Design review of a nanobody against a MerR family transcriptional regulator

The target was a MerR family transcriptional regulator from Rhodopirellula europaea, possibly a single domain of it: MEKLDNYLTIKNAAAFLGVSQNTVRNWGRAGKIPMHRNPVNGYRLFKQSDLEQLLNEAEKSRTVPRKAR

The starting nanobody, numbered sequentially along the chain: QVQLQESGGGLVQPGGSLRLSCAASGFTENPFAMGWFRQAPGKEREFVAASIPPLGLTNYADSVKGRFTISTDNAKNTVYLQMNSLNSGDTAVYYCAADTRGFLDIERESNYDYWGQGTQVTVSS

Computed backbone of the complex, before any changes:
């Protein structure tokens, strides 16, 4: 079975990440999450797999080894 | 004891610049995110700028975008806020905040578990 990527609008990407729509917009403009555009209507779109990768990188950052002392 | 100490506030004329600093001490490892919030008299505290250094992510409130720049010096455990083109709407107490729990929503003040005492910035004509 072939799996298709889900493309999310700014609103849905914000809900997925748990951040504001403004944050998604800013990170997309800065190139921190890959941003796509619907060529017909111009809507900004984000692949769900790219958002999942950002969440994973954030989780790995929370588990970075501590330097006590 | 974890502490955040702001400095660099003061009185400045419209169009001027200030650089705020926030020195972090007592952390056993660098916070996940650090940010700046501000509170003007009679208003609720609002988000200004924040960064997540491990991810290379930053964000700014629309009202300061293009005028303010957040940066960090990991060697000094210090975050900076460079404020340019200041106007009277920027007058407020500025607070440094740190998140040690790893929240991506860096605009949400309830996600920050450590706070400084604040430094006053006054823009006068």
């Amino acid at each position: 079975m072939e799996k298709l990527d889900n493309y999310l609008t700014i609103k849905n990407a914000a809900a997925f990440l748990g951040v504001s729509q403004n944050t998604v917009r800013n990170w997309g403009r800065a190139g921190k999450i890959p941003m796509h555009r619907n060529p017909v209507n111009g809507y900004r779109l984000f692949k769900q797999s790219d958002l999942e990768q950002l969440l994973n990188e954030a989780e790995k950052s929370r588990t970075v080894p501590r330097k006590a002392r | 004891q974890v502490q955040l100490q702001e400095s660099g506030g003061g009185l400045v004329q419209p169009g001027g610049s200030l650089r705020l600093s926030c020195a972090a001490s007592g952390f056993t490892e660098n916070p996940f995110a650090m940010g700046w919030f501000r509170q003007a008299p009679g208003k609720e505290r609002e988000f200004v700028a924040a960064s997540i250094p491990p991810l290379g992510l930053t964000n700014y409130a629309d009202s300061v975008k293009g005028r303010f720049t957040i940066s960090t010096d990991n060697a000094k455990n210090t975050v900076y806020l460079q404020m340019n083109s200041l106007n009277s709407g920027d007058t407020a107490v500025y607070y440094c905040a740190a998140d040690t729990r790893g929240f991506l929503d860096i605009e949400r003040e309830s996600n920050y578990d450590y706070w400084g005492q604040g430094t006053q910035v006054t823009v006068s004509s």

All structures and changes in binding described here were computed, and none was checked by experiment.

Trial 1. T28W+F32H ranked higher than the starting design. In CDR1, T28 had only grazed the target's K67, whereas the larger W28 packed on R66, an arginine offering a broad surface for an aromatic ring. H32 kept the phenylalanine's packing on target A58 and S61 and added a hydrogen bond to S61. Elsewhere, binder L104 gained packing on target L17, and binder E107 lost a hydrogen bond to S20. Either swap could have supplied the gain, and both were carried forward in the running best design, called the template here.

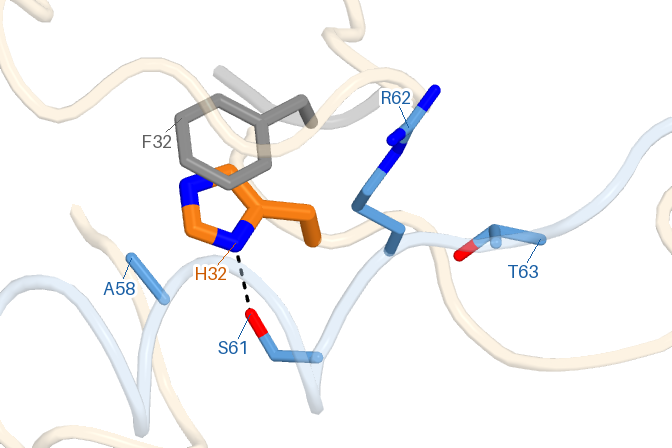
F32H beside target A58, S61, R62 and T63, with the old side chain in gray, the new one in orange and the target's residues in blue. In every panel, a dashed line is a polar contact in that particular model; only those that persist from model to model count as bonds in the text.

Trial 2. H32F+E107D was inferior to the template by the score. F32 packed on target A58, S61 and R62 but could not form the histidine's hydrogen bond. In CDR3, the shorter D107 kept a hydrogen bond to target T23 and added one to S20, while the backbone of binder G102 bonded to R62. However, binder T100 lost its backbone pairing with target T63, and binder L104 lost its packing on target L17 and L54. Those losses may have outweighed the new polar contacts.

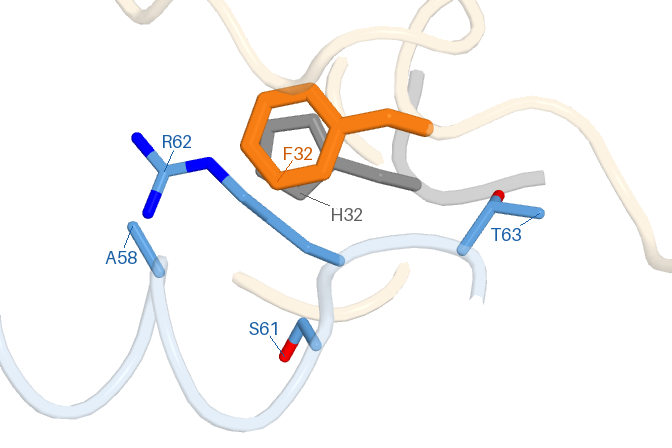
H32F with target A58, S61, R62 and T63.

Trial 3. P31I ranked far lower, and no reliable binding pose emerged. P31, in CDR1, had made only marginal contact with target T63, so its contacts did not explain the result. Proline restricts the backbone, and it may have held the loop in a shape that positioned W28 and H32.

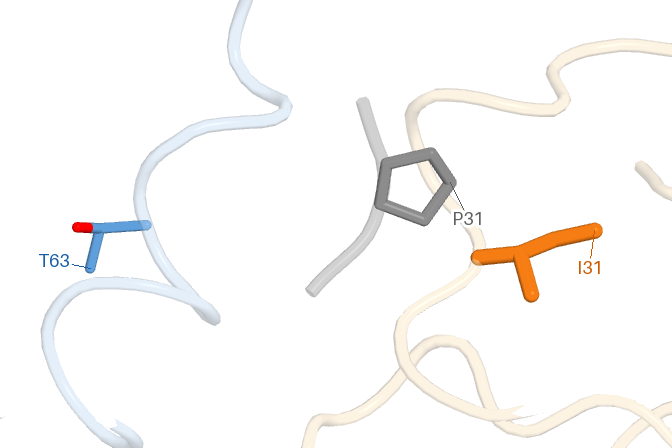
P31I near target T63.

Trial 4. N59Y was expected to hurt binding severely. In CDR2, N59 had hydrogen-bonded to T23 and N26 on a target helix, and with tyrosine there the complex could not be modelled with confidence. A small amide suits such polar partners. The long aromatic side chain probably could not reproduce its geometry and may have crowded the helix.

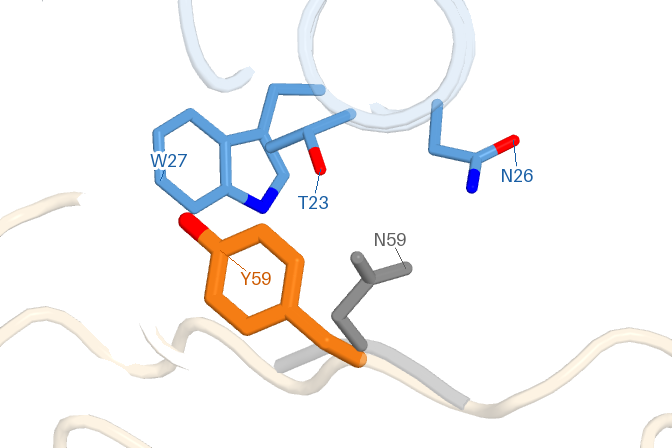
N59Y laid onto the earlier design's pose, with target T23, N26 and W27.

Trial 5. P31M+L104M fell far below the template in rank and gave no dependable pose. Binder L104, in CDR3, had sat in a largely hydrophobic patch formed by target L17, W27, L54, L55 and A58. Methionine is also hydrophobic, but it is unbranched and more flexible, and might fill that space less well. Since replacing P31 alone had already been costly, this trial could not establish whether methionine was tolerated at 104.

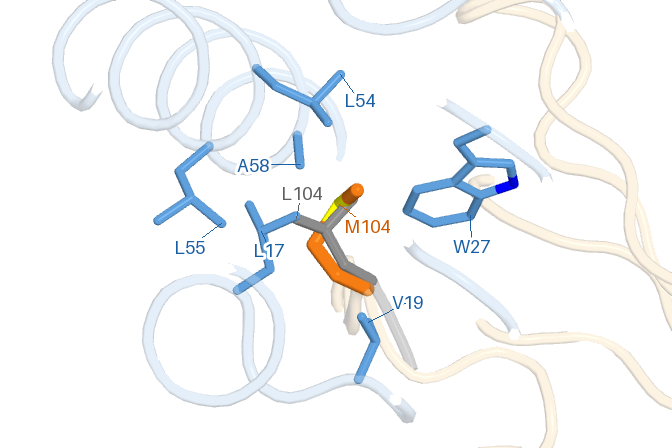
L104M among target L17, V19, W27, L54, L55 and A58.

Trial 6. H32F+L55F was greatly inferior by the score, leaving the binder's placement uncertain. The first swap again removed the group that hydrogen-bonded to target S61. The second put a rigid ring in CDR2, where binder L55 had packed on target E57 and A58. Phenylalanine at 32 had allowed a pose in the starting design and in trial 2, so crowding at 55 was the likelier cause, although L55F was not tested alone.

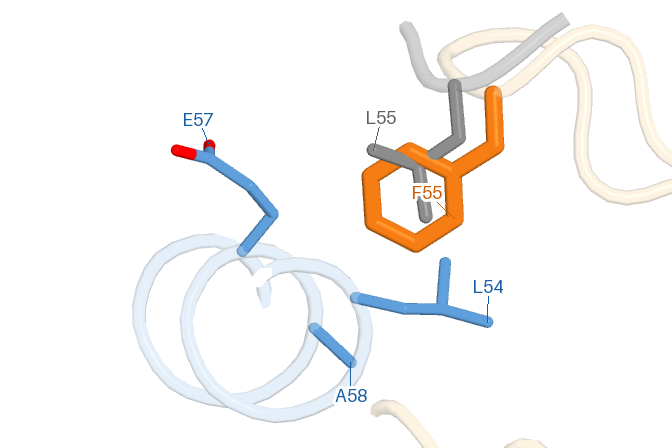
Binder swap L55F beside target L54, E57 and A58.

Trial 7. L57K+T100S ranked much lower, with no trustworthy model of the complex. Binder L57, in CDR2, had packed on target W27 and K32, and lysine would bring a positive charge next to that target lysine. Binder T100, in CDR3, had packed on target T63 and paired with its backbone. Serine would keep the backbone groups but lose a methyl. The charged swap looked more disruptive, but this trial alone could not separate the two.

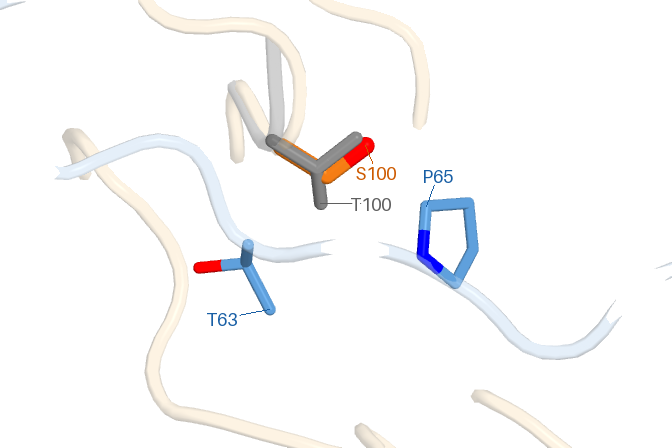
T100S laid onto the earlier design's pose, with target T63 and P65.

Trial 8. E29Y+L55I was predicted to hurt a great deal, and the binder found no convincing position. In CDR1, E29 had lightly touched target R62 and T63, and tyrosine replaced its negative charge with a bulky ring. At binder position 55, isoleucine kept leucine's size but moved the branch nearer the backbone, which could spoil the fit against target E57 and A58. The loss could not be assigned to either swap.

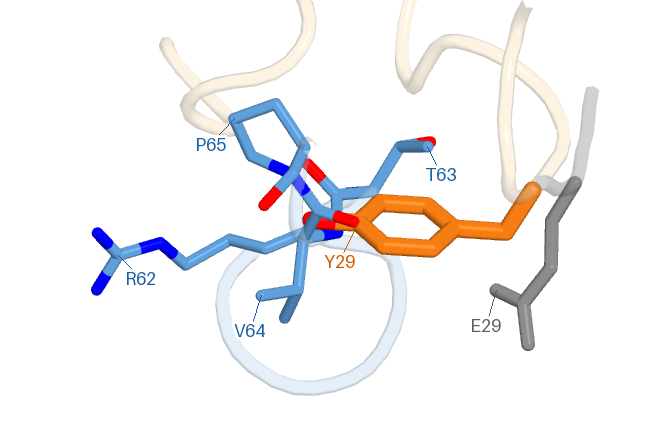
E29Y laid onto the earlier design's pose, with target R62, T63, V64 and P65.

Trial 9. L57V ranked far beneath the template, and its pose could not be predicted reliably. Valine kept the position hydrophobic, but it is one carbon shorter than leucine and branches next to the backbone. Packing on target W27 and K32 therefore seemed to need leucine's reach or shape as well as its nonpolar character.

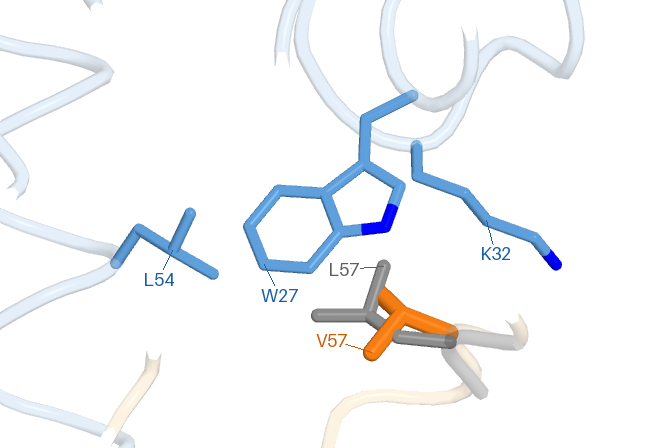
L57V with target W27, K32 and L54.

Trial 10. G56L+N59D was markedly inferior by the score. The CDR2 contacts largely survived: L56 kept the backbone hydrogen bond to target K32, and D59 kept the bonds to T23 and N26 while adding packing on T23. Binder E107 regained its bond to target S20, and binder R101 lost a backbone bond to R62. These small shifts did not explain so large a drop. Leucine may have strained a turn that suited glycine, or the new charge at 59 may have been costly to bury.

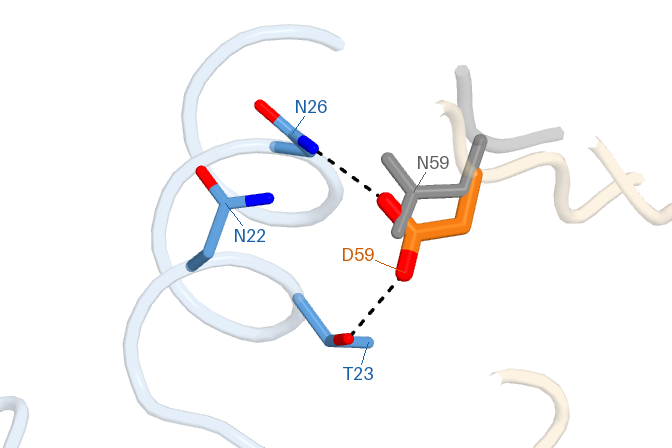
N59D beside target N22, T23 and N26.

Trial 11. L57N was expected to hurt heavily, and it yielded no credible pose. Asparagine is close to leucine in size and branching, but its polar amide is a poor partner for the ring of target W27 and the hydrocarbon stem of K32. Together with the valine result, this suggested that the position needed both the shape and the hydrophobicity of leucine.

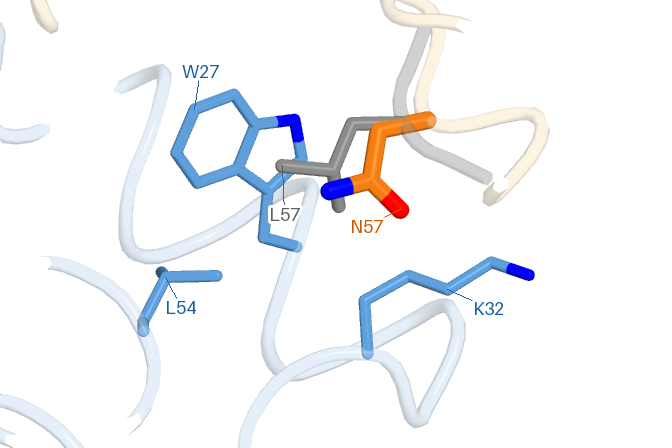
L57N laid onto the earlier design's pose, with target W27, K32 and L54.

Trial 12. T100S ranked about level with the template and was not carried forward. S100 lost the packing on target T63 but kept the backbone pairing with it, while binder W28 picked up packing on target V64. The threonine methyl thus appeared dispensable. This also pointed to L57K as the main source of the drop in trial 7.

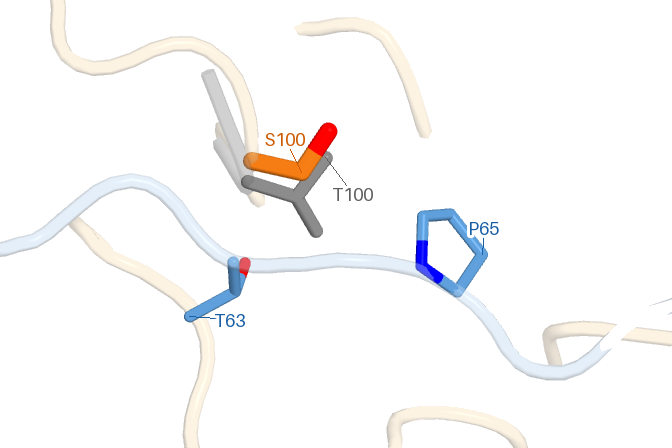
T100S with target T63 and P65.

Trial 13. W28T+L57I ranked substantially lower and produced no well-defined complex. Restoring threonine at 28 removed the ring that had packed on target R66, while isoleucine at 57 changed the shape presented to target W27 and K32. The starting design had found a pose with T28, so suspicion fell mainly on isoleucine, which branches early as valine does. The pairing left that an inference.

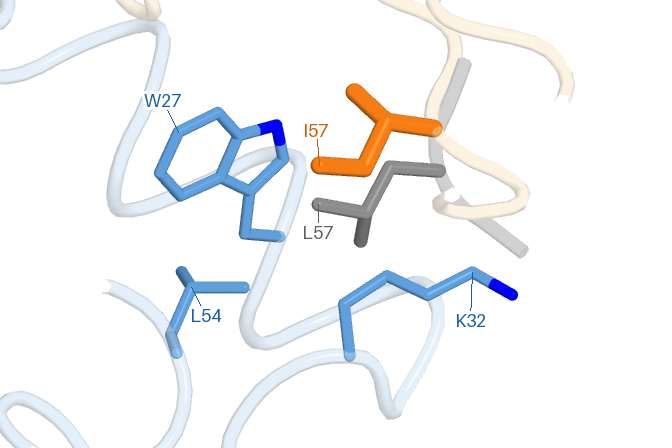
L57I beside target W27, K32 and L54.

Trial 14. G56D+L104K was far inferior by the score, with no pose that could be trusted. Binder G56 had hydrogen-bonded to target K32 through its backbone, and aspartate might have attracted that lysine but would also restrict the loop. Lysine at 104 would place a charge in the patch formed by target L17, W27, L54, L55 and A58. Burying it there was a plausible cause, though the earlier variant lacking G56 had also fared badly.

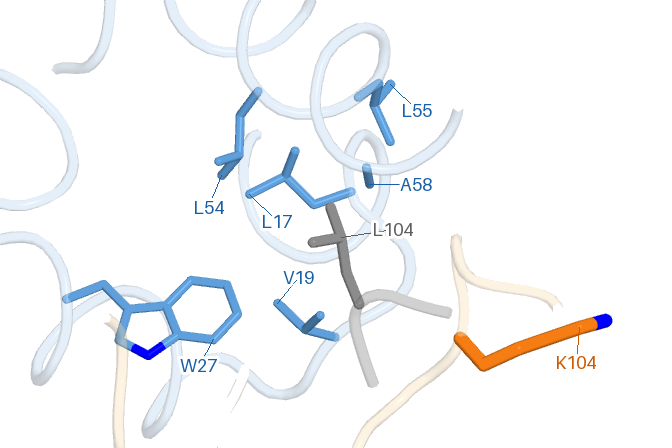
L104K laid onto the earlier design's pose, with target L17, V19, W27, L54, L55 and A58.

Trial 15. N30M ranked higher than the template. This CDR1 residue only brushed target T63, both before and after the swap, but its neighbor, binder E29, now packed on T63. The benefit therefore seemed indirect, perhaps a small adjustment of the loop, since methionine itself made no substantial contact. The variant became the new template.

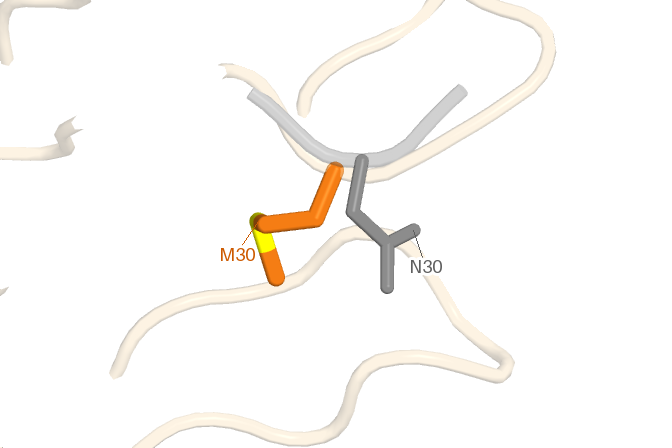
N30M, with no target residue close enough to be drawn.

Trial 16. P54K+E107N was superior by the score. In CDR2, K54 packed on target S61 as the proline had. In CDR3, N107 only skimmed target T23, giving up the glutamate's hydrogen bond. Binder H32 picked up packing on S61, a contact also seen in trial 1, and binder N59 lost its bond to N26. The contacts did not account well for the gain. Both swaps made the binder less negative, but neither was isolated, and they entered the template together.

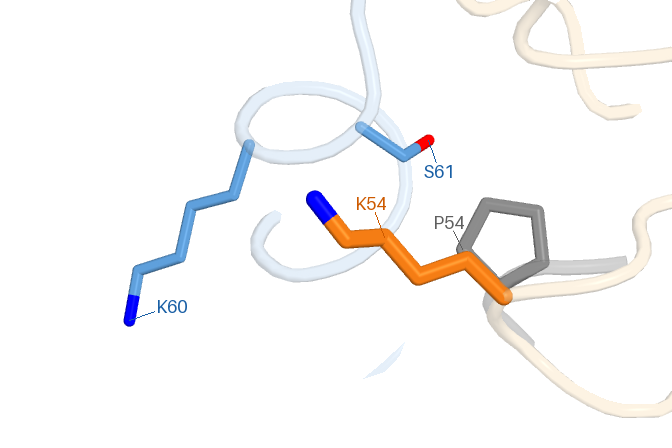
P54K near target K60 and S61.

Trial 17. D105G+Y114T was expected to hurt badly, and the complex could no longer be modelled reliably. Both positions lay in CDR3, where D105 had packed on target V19 and Y114 on target P65. Glycine removed the first side chain and may have loosened the loop beside binder L104, while threonine removed an aromatic ring well suited to lying against proline. Either loss, or both, could have been responsible.

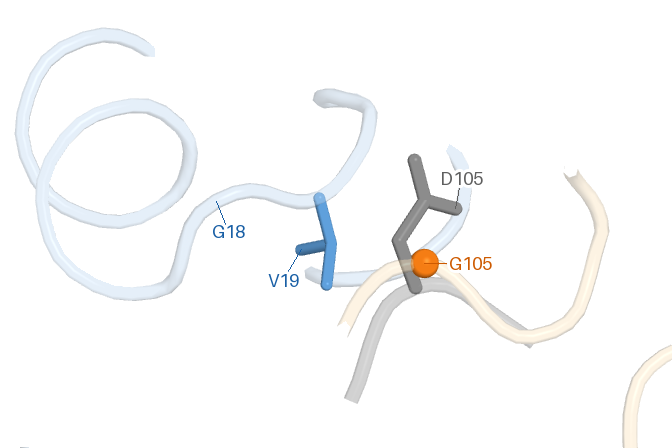
D105G laid onto the earlier design's pose, with target G18 and V19.

The best design overall was the template from trial 16, carrying T28W+N30M+F32H+P54K+E107N. It ranked far higher than the starting design, and its interface was predicted with confidence.

Its sequence was: QVQLQESGGGLVQPGGSLRLSCAASGFWEMPHAMGWFRQAPGKEREFVAASIPKLGLTNYADSVKGRFTISTDNAKNTVYLQMNSLNSGDTAVYYCAADTRGFLDINRESNYDYWGQGTQVTVSS

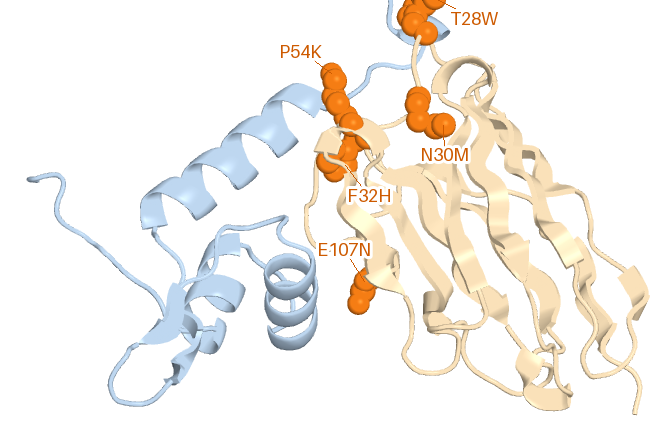
The whole final complex, with the target in pale blue, the binder in pale orange and the side chains that differ from the start as orange spheres.

The predictions favored a binder with closely fitting leucines against the target's helices. Binder L104 filled the patch of target L17, W27, L54, L55 and A58, binder L57 lay on W27 and K32, and binder L55 covered E57 and A58. The evidence was strongest at 57, where valine and asparagine each ranked far lower alone. Positions 55 and 104 were changed only in pairs. Around these leucines, the favored design used compact polar side chains, with H32 bonding to target S61 and N59 to T23 and, in the final model, W27.

The target's C-terminal stretch took aromatic packing and backbone hydrogen bonds. Binder W28 lay on R66, and binder V2, F27 and Y114 gathered on P65. The backbones of binder G26 and F27 bonded to R66, those of H32 and T100 to T63, and that of R101 to R62. Threonine and serine served about equally at binder position 100, methionine was preferred to asparagine at 30, and K54 and N107 were favored as a pair.

The predictions argued for keeping binder P31 and, less directly, G56, both probably for loop shape, and for retaining D105 and Y114 until they are tested separately. They weighed against a bulky ring at 59, shorter or polar residues at 57 and, on weaker evidence, a charge at 104. Even swaps between similar hydrophobic residues could be costly, and extra hydrogen bonds alone did not ensure a higher rank.